Side-chain changes in a minibinder against a bacterial response regulatory domain

The target is a bacterial response regulatory domain-containing protein.

Target sequence: MAKRVLVVDDDEGIREVIQLSLESKTDWTVWTAASGKEGISIAQSKPLDLILIDVVMPEEDGIAVYKKLQDRESTRTIPVLLLTGNTDVSDQKEFMALGVDGIITKPFKYEVLAQTIAQTVGW

Starting minibinder sequence: SLSPAELAAARRALKLSIIKATDALVDALDDAGGDKKAINKAFDTYADTLKRLKKNAPPQLRNAVNYAQRFGRYLRELRN

Modelled complex:
Amino acid sequence: MAKRVLVVDDDEGIREVIQLSLESKTDWTVWTAASGKEGISIAQSKPLDLILIDVVMPEEDGIAVYKKLQDRESTRTIPVLLLTGNTDVSDQKEFMALGVDGIITKPFKYEVLAQTIAQTVGW
Amino acid sequence: SLSPAELAAARRALKLSIIKATDALVDALDDAGGDKKAINKAFDTYADTLKRLKKNAPPQLRNAVNYAQRFGRYLRELRN
């Protein structure tokens, strides 16, 4: 199904390979943002079905970005998945308690990334 | 030197090779479980693959591998 996805990650290489992986296997449209500020701006101006946010970013972490998205009526209904290298179960429970729709742990296989996303959010 | 179209194609092929290498790392780590020797071998193999990709890439594209090398070191550090 055609989906509109935003990827927020400060690493250009990661944004590019996620975008390539998703668009090569799906009919999804993928936008990317290098920062939380850019990500919020895109989320306010584009009709999105999902936002992927890297938790660890140098200026503003993904949790802070998520909270800002939740504070805005225009963006708080957009599903959010967090990308994290943190496999600690109690930390992941804390992330879920914030209300995110799911967590994808790094490293993940790009081959099945679209399938993983769809399963996690219920597409 | 390569034309813009040839560079774009080479860049895409390099990204696909990095994706394949990363997927292989994930499979190797899953197979290793808690076996420290197998974990180290998986990361060594990943690092060696990325080194070869960088060496074989056109000079203009060699920095495109850098993110994956940083990512591999980061993941290795997390596993201690």

All structures and effects on binding described here are computed, and none is measured.

1. Asp27Trp, in helix 1 of the binder, makes predicted affinity fall sharply from that of the starting design. Asp27 lies against the target's Lys109 and forms a salt bridge with it. With tryptophan, the complex cannot be modelled reliably, so there are no new contacts to read. The lost charge pairing and the bulk of the indole ring are both plausible causes. The starting design remains the running best.

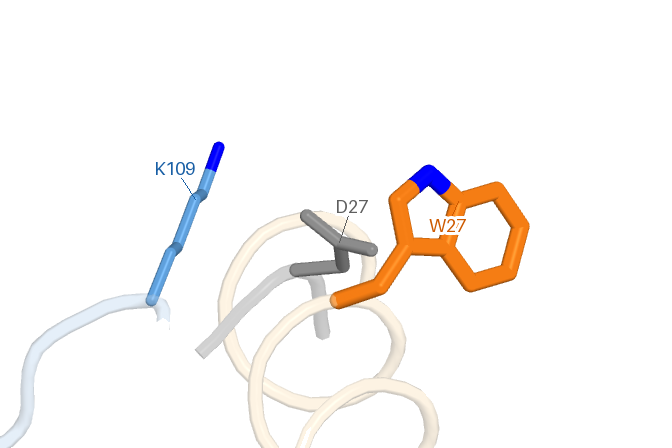
Asp27Trp is shown with the old side chain in gray, the new one in orange and the target's Lys109 in blue. Each close-up shows one of several predicted models, with close polar atoms joined by dashes; the discussion ignores those that don't recur across predictions.

2. The candidate carrying Ile19Val, also in helix 1, is a far poorer predicted binder than the running best. Ile19 rests on a hydrophobic patch made of target residues Val17, Leu20 and Tyr110. Valine keeps the branched shape and is only one carbon smaller, yet the binder's placement becomes uncertain. This suggests that the patch needs the full reach of isoleucine, which is retained.

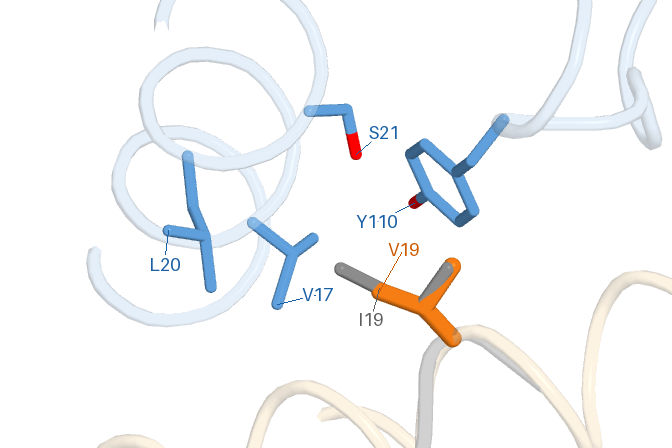
Ile19Val is laid onto the earlier design's pose, beside target residues Val17, Leu20, Ser21 and Tyr110.

3. With Asp27Glu in helix 1, computed binding goes down steeply. Glutamate keeps the negative charge that pairs aspartate with the target's Lys109, but no dependable bound arrangement emerges. Charge alone therefore seems insufficient. Since glutamate and tryptophan are both larger than aspartate, the position may require a short side chain. Asp27 stays.

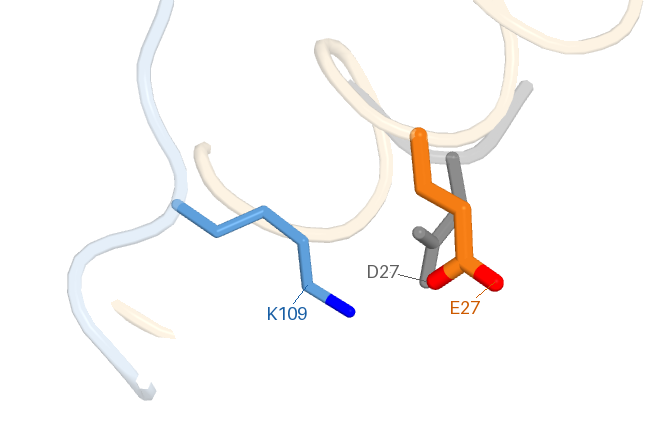
Asp27Glu is overlaid on the earlier design's pose, with the target's Lys109 drawn.

4. Lys15Arg, in helix 1, underperforms the running best in silico by a wide margin. Lys15 forms a salt bridge with the target's Glu16 and also lies along Val17 and Leu20, a dual role that suits a charged tip on a hydrocarbon stem. The arginine candidate yields no trustworthy model of the complex. Its broader guanidinium group may fit this surface poorly despite the conserved charge. The change is dropped.

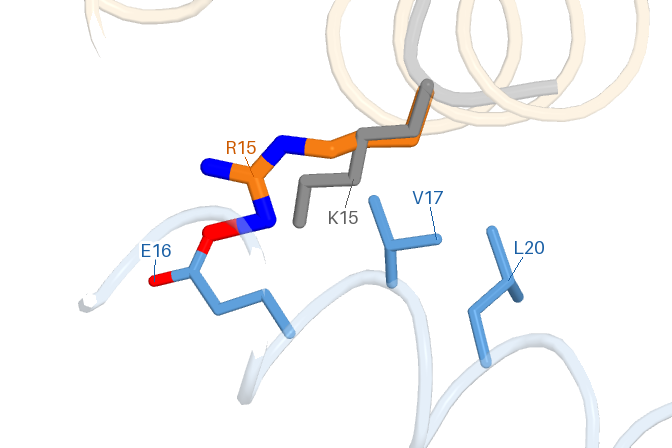
Lys15Arg appears with Glu16, Val17 and Leu20 of the target.

5. Phe71Asp, in helix 3, makes predicted affinity rise sharply. Phenylalanine sits against the target's loop residues Lys106 and Pro107, whereas aspartate only grazes Ile14 and Lys106. Elsewhere, the binder's Leu25 gains contact with the target's Pro107, and its Tyr67 with the target's Asp11. A small polar group probably suits the surroundings of Lys106 better than an aromatic ring, and may let neighboring residues settle closer. This candidate becomes the running best.

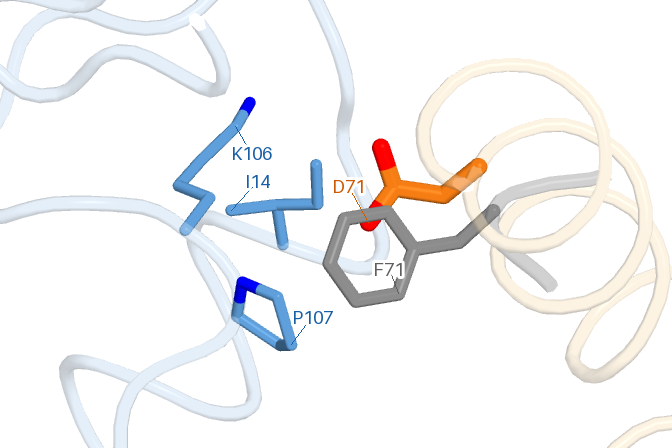
Phe71Asp is seen among target residues Ile14, Lys106 and Pro107.

6. At the same position, Asp71Arg is predicted to bind far worse than the running best. Arginine makes fuller contact with the target's Ile14 than aspartate does, but it brings a positive charge close to the target's Lys106. Repulsion, perhaps together with the return of a large side chain, likely outweighs the extra packing. Asp71 is kept.

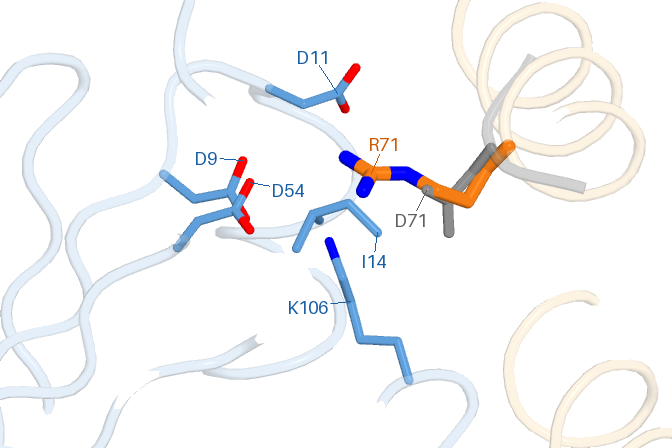
Asp71Arg is drawn with the target's Asp9, Asp11, Ile14, Asp54 and Lys106.

7. Leu78Ser, near the end of helix 3, gives a poorer predicted binder. Leucine covers Gly85 in a target loop, and serine has no lasting contact with the target. A glycine leaves the backbone exposed, so a nonpolar side chain with enough reach can lie directly against it. A new salt bridge between the binder's Arg11 and the target's Glu16 apparently cannot make up for the loss. Leu78 remains.

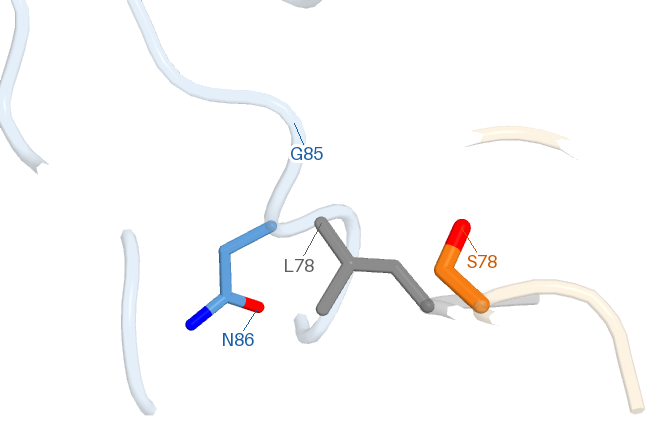
Leu78Ser is shown near target residues Gly85 and Asn86.

8. With Tyr67Leu in helix 3, computed binding goes down. The tyrosine lies across the target's Asp11, Gly13 and Ile14, where a loop leads into a helix. Leucine only brushes Asp11 and Gly13, and nothing is gained elsewhere. It seems to give up the ring's packing without supplying another interaction in its place. The running best is unchanged.

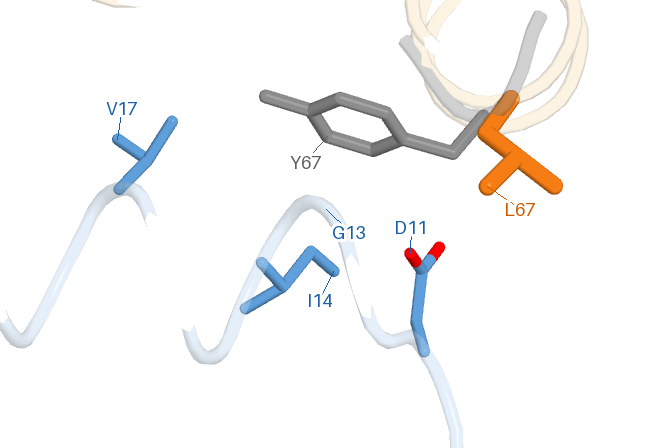
Tyr67Leu appears alongside the target's Asp11, Gly13, Ile14 and Val17.

9. Ile19Thr, back in helix 1, causes a large fall in predicted affinity. In place of isoleucine's well-defined seat on the target's Val17, Leu20 and Tyr110, there is no reliable binding geometry. Threonine is about the size of valine and also brings a hydroxyl to a nonpolar patch. Both replacements are consistent with a need for enough hydrophobic volume here, and Ile19 stays.

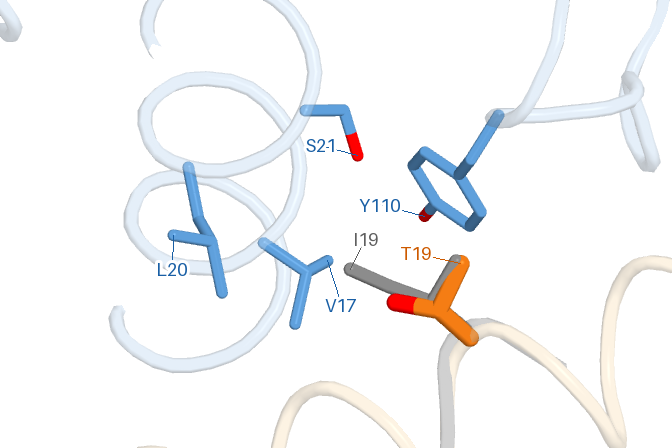
Ile19Thr is superimposed on the earlier design's pose, with Val17, Leu20, Ser21 and Tyr110 of the target.

10. The candidate with Leu25Tyr in helix 1 underperforms heavily in silico. Leu25 rests against the ring of the target's Pro107, but tyrosine holds no consistent contact with the target, and the binder's Leu29 loses Pro107 as well. The larger ring may not fit, unsettling this stretch of helix. The binder's Arg11 again pairs with the target's Glu16 without rescuing the result, and the change is discarded.

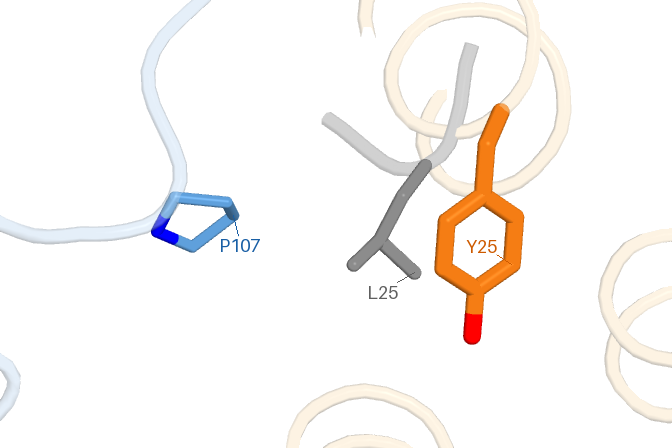
Leu25Tyr is shown next to the target's Pro107.

11. Leu25Ser, at the same site, is predicted to bind worse than the running best, though the drop is smaller than with tyrosine. Serine also gives up the contact with the target's Pro107, but no loss appears at the binder's Leu29. A medium-sized aliphatic side chain seems the best match for the proline, with serine too short and tyrosine too bulky. Leu25 is retained.

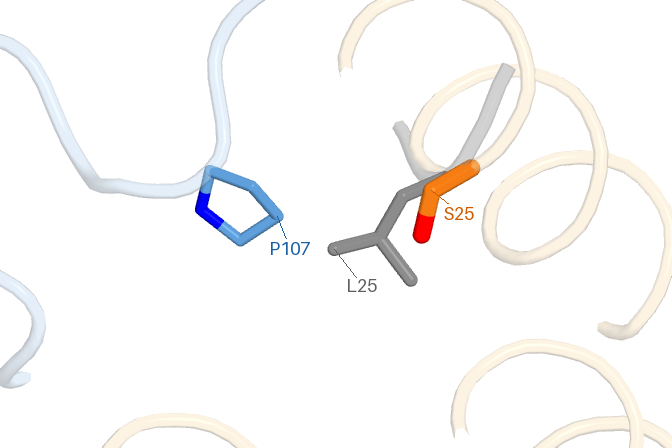
Leu25Ser is drawn with Pro107 of the target.

12. Ala64Leu, in helix 3, outperforms the running best in silico. Alanine makes no sustained contact, while leucine just reaches the target's Gly13 and Glu16. Elsewhere, the binder's Arg11 forms salt bridges with the target's Glu12 and Glu16, and its Leu75 meets the target's Gly85. Because leucine's own contact is light, the benefit may come largely from a small shift in how the binder sits. The running best now carries Phe71Asp and Ala64Leu.

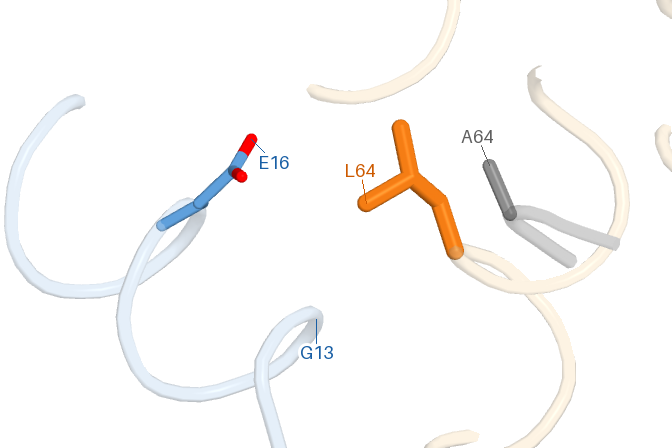
Ala64Leu is seen with target residues Gly13 and Glu16.

13. With Arg11Gly in helix 1, predicted affinity falls. The salt bridges to the target's Glu12 and Glu16 disappear, glycine offers no contact in return, and the binder's Leu75 loses the target's Gly85. The result suggests that a positive charge is useful opposite these acidic residues, although glycine's tendency to loosen a helix could also contribute. Arg11 is kept.

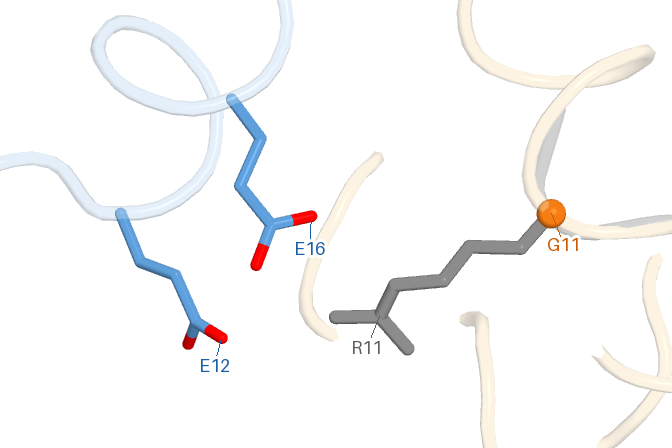
Arg11Gly appears with the target's Glu12 and Glu16.

14. Ala68His, in helix 3, leaves computed binding about level with the running best. Alanine has no regular partner on the target, whereas histidine hydrogen-bonds to the backbone of Gly13 and lies against Gly13, Ile14 and Val17. The binder's Tyr67 trades the target's Ile14 and Val17 for Glu12, its Asp71 gains contact with Ile14, and its Leu75 leaves the target's Gly85. The gains and losses appear to cancel, as histidine largely takes over surface that was already covered. The change is not carried forward.

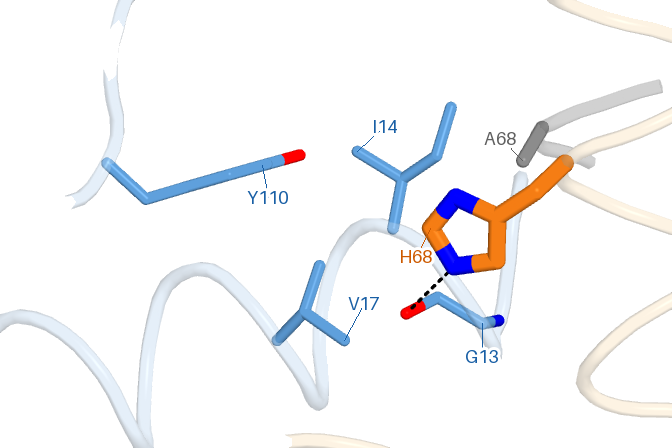
Ala68His is shown among Gly13, Ile14, Val17 and Tyr110 of the target.

15. Tyr67Gly, in helix 3, gives a far better predicted binder. In the running best, tyrosine contacts the target's Asp11, Gly13, Ile14 and Val17 and hydrogen-bonds to Tyr110. Glycine gives these up, but its backbone forms a hydrogen bond with Asp11. The binder's Leu64 now sits firmly against the target's Gly13, and its Arg70 gains a salt bridge with the target's Asp10. Removing the side chain probably lets helix 3 approach the acidic loop more closely. Leucine at position 67 would still stand in the way, which could explain its opposite outcome, though that candidate also lacks Leu64. Tyr67Gly joins the running best.

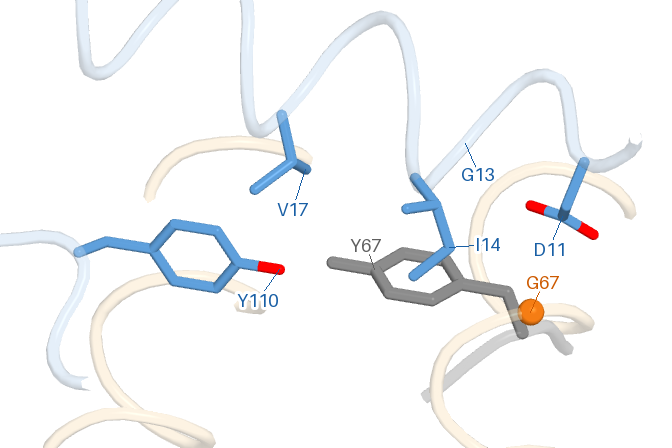
Tyr67Gly is drawn with target residues Asp11, Gly13, Ile14, Val17 and Tyr110.

16. Asp71Asn, in helix 3, is predicted to bind about as well as the running best. Aspartate by now forms a salt bridge with the target's Lys106, while the neutral asparagine makes only glancing contact with Ile14 and Lys106. The binder's Arg70 gains a salt bridge with the target's Asp11, which may offset the loss. Taken with phenylalanine and arginine, this suggests that small size and polarity matter more at position 71 than a negative charge. Asp71 stays.

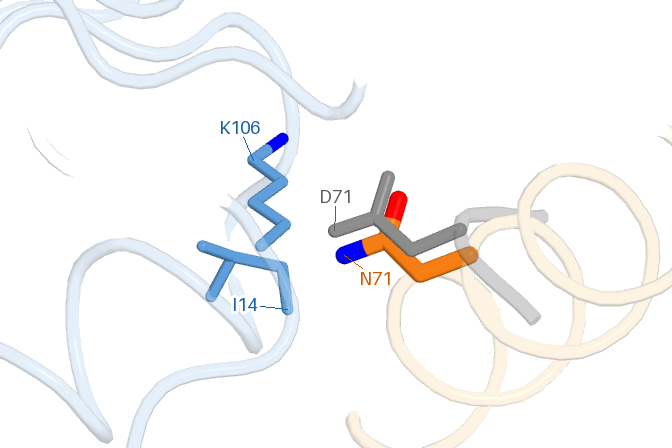
Asp71Asn is seen beside the target's Ile14 and Lys106.

The best design overall is candidate 15, which carries Ala64Leu, Tyr67Gly and Phe71Asp, all in helix 3. It is predicted to bind far better than the starting design, and its interface is modelled with confidence.

Final sequence: SLSPAELAAARRALKLSIIKATDALVDALDDAGGDKKAINKAFDTYADTLKRLKKNAPPQLRNLVNGAQRDGRYLRELRN

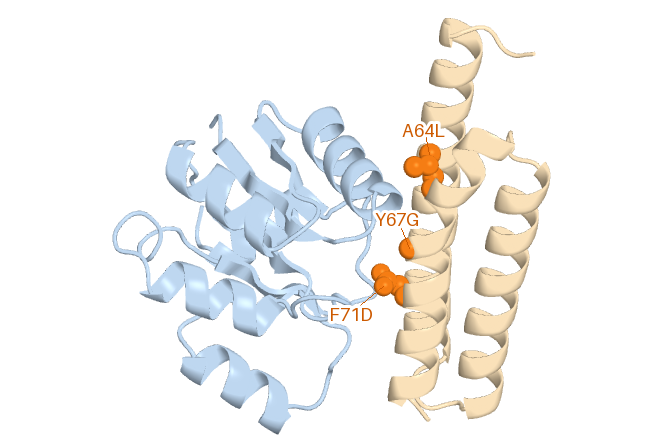
The whole final complex is shown with the target in pale blue, the binder in pale orange and the side chains that differ from the start as orange spheres.

Against this target, the predictions favor a binder whose helix 1 supplies closely fitted hydrophobic packing flanked by charge pairs. Binder position 19 does best as isoleucine, on the target's Val17, Leu20 and Tyr110, and position 25 as leucine, on the target's Pro107. On one side, the binder's Arg11 and Lys15 meet the target's acidic patch of Glu12 and Glu16. On the other, its Asp27 pairs with the target's Lys109. In the final model, the binder's Asp23 also hydrogen-bonds to the target backbone at Tyr110 and Glu111, and its Val26 covers Pro107 through Lys109, but no candidate tests either position.

On helix 3, the predictions favor little bulk in the middle of the contact face and leucines toward its ends. Glycine at 67 allows a backbone hydrogen bond to the target's Asp11, while the neighboring Arg70 reaches the target's Asp9 and Asp10. A small polar residue at 71, aspartate or asparagine, suits the target's Lys106. Leucines at 64 and 78 lie over the target's Gly13 and Gly85, respectively.

The predictions disfavor a bulky or positive residue at binder position 71, leucine at 67, tyrosine at 25, and shorter side chains at 11, 19, 25 or 78. Even the conservative changes Lys15Arg, Ile19Val and Asp27Glu carry a large predicted cost, and new contacts that mostly displace existing ones, as with histidine at 68, bring no computed gain.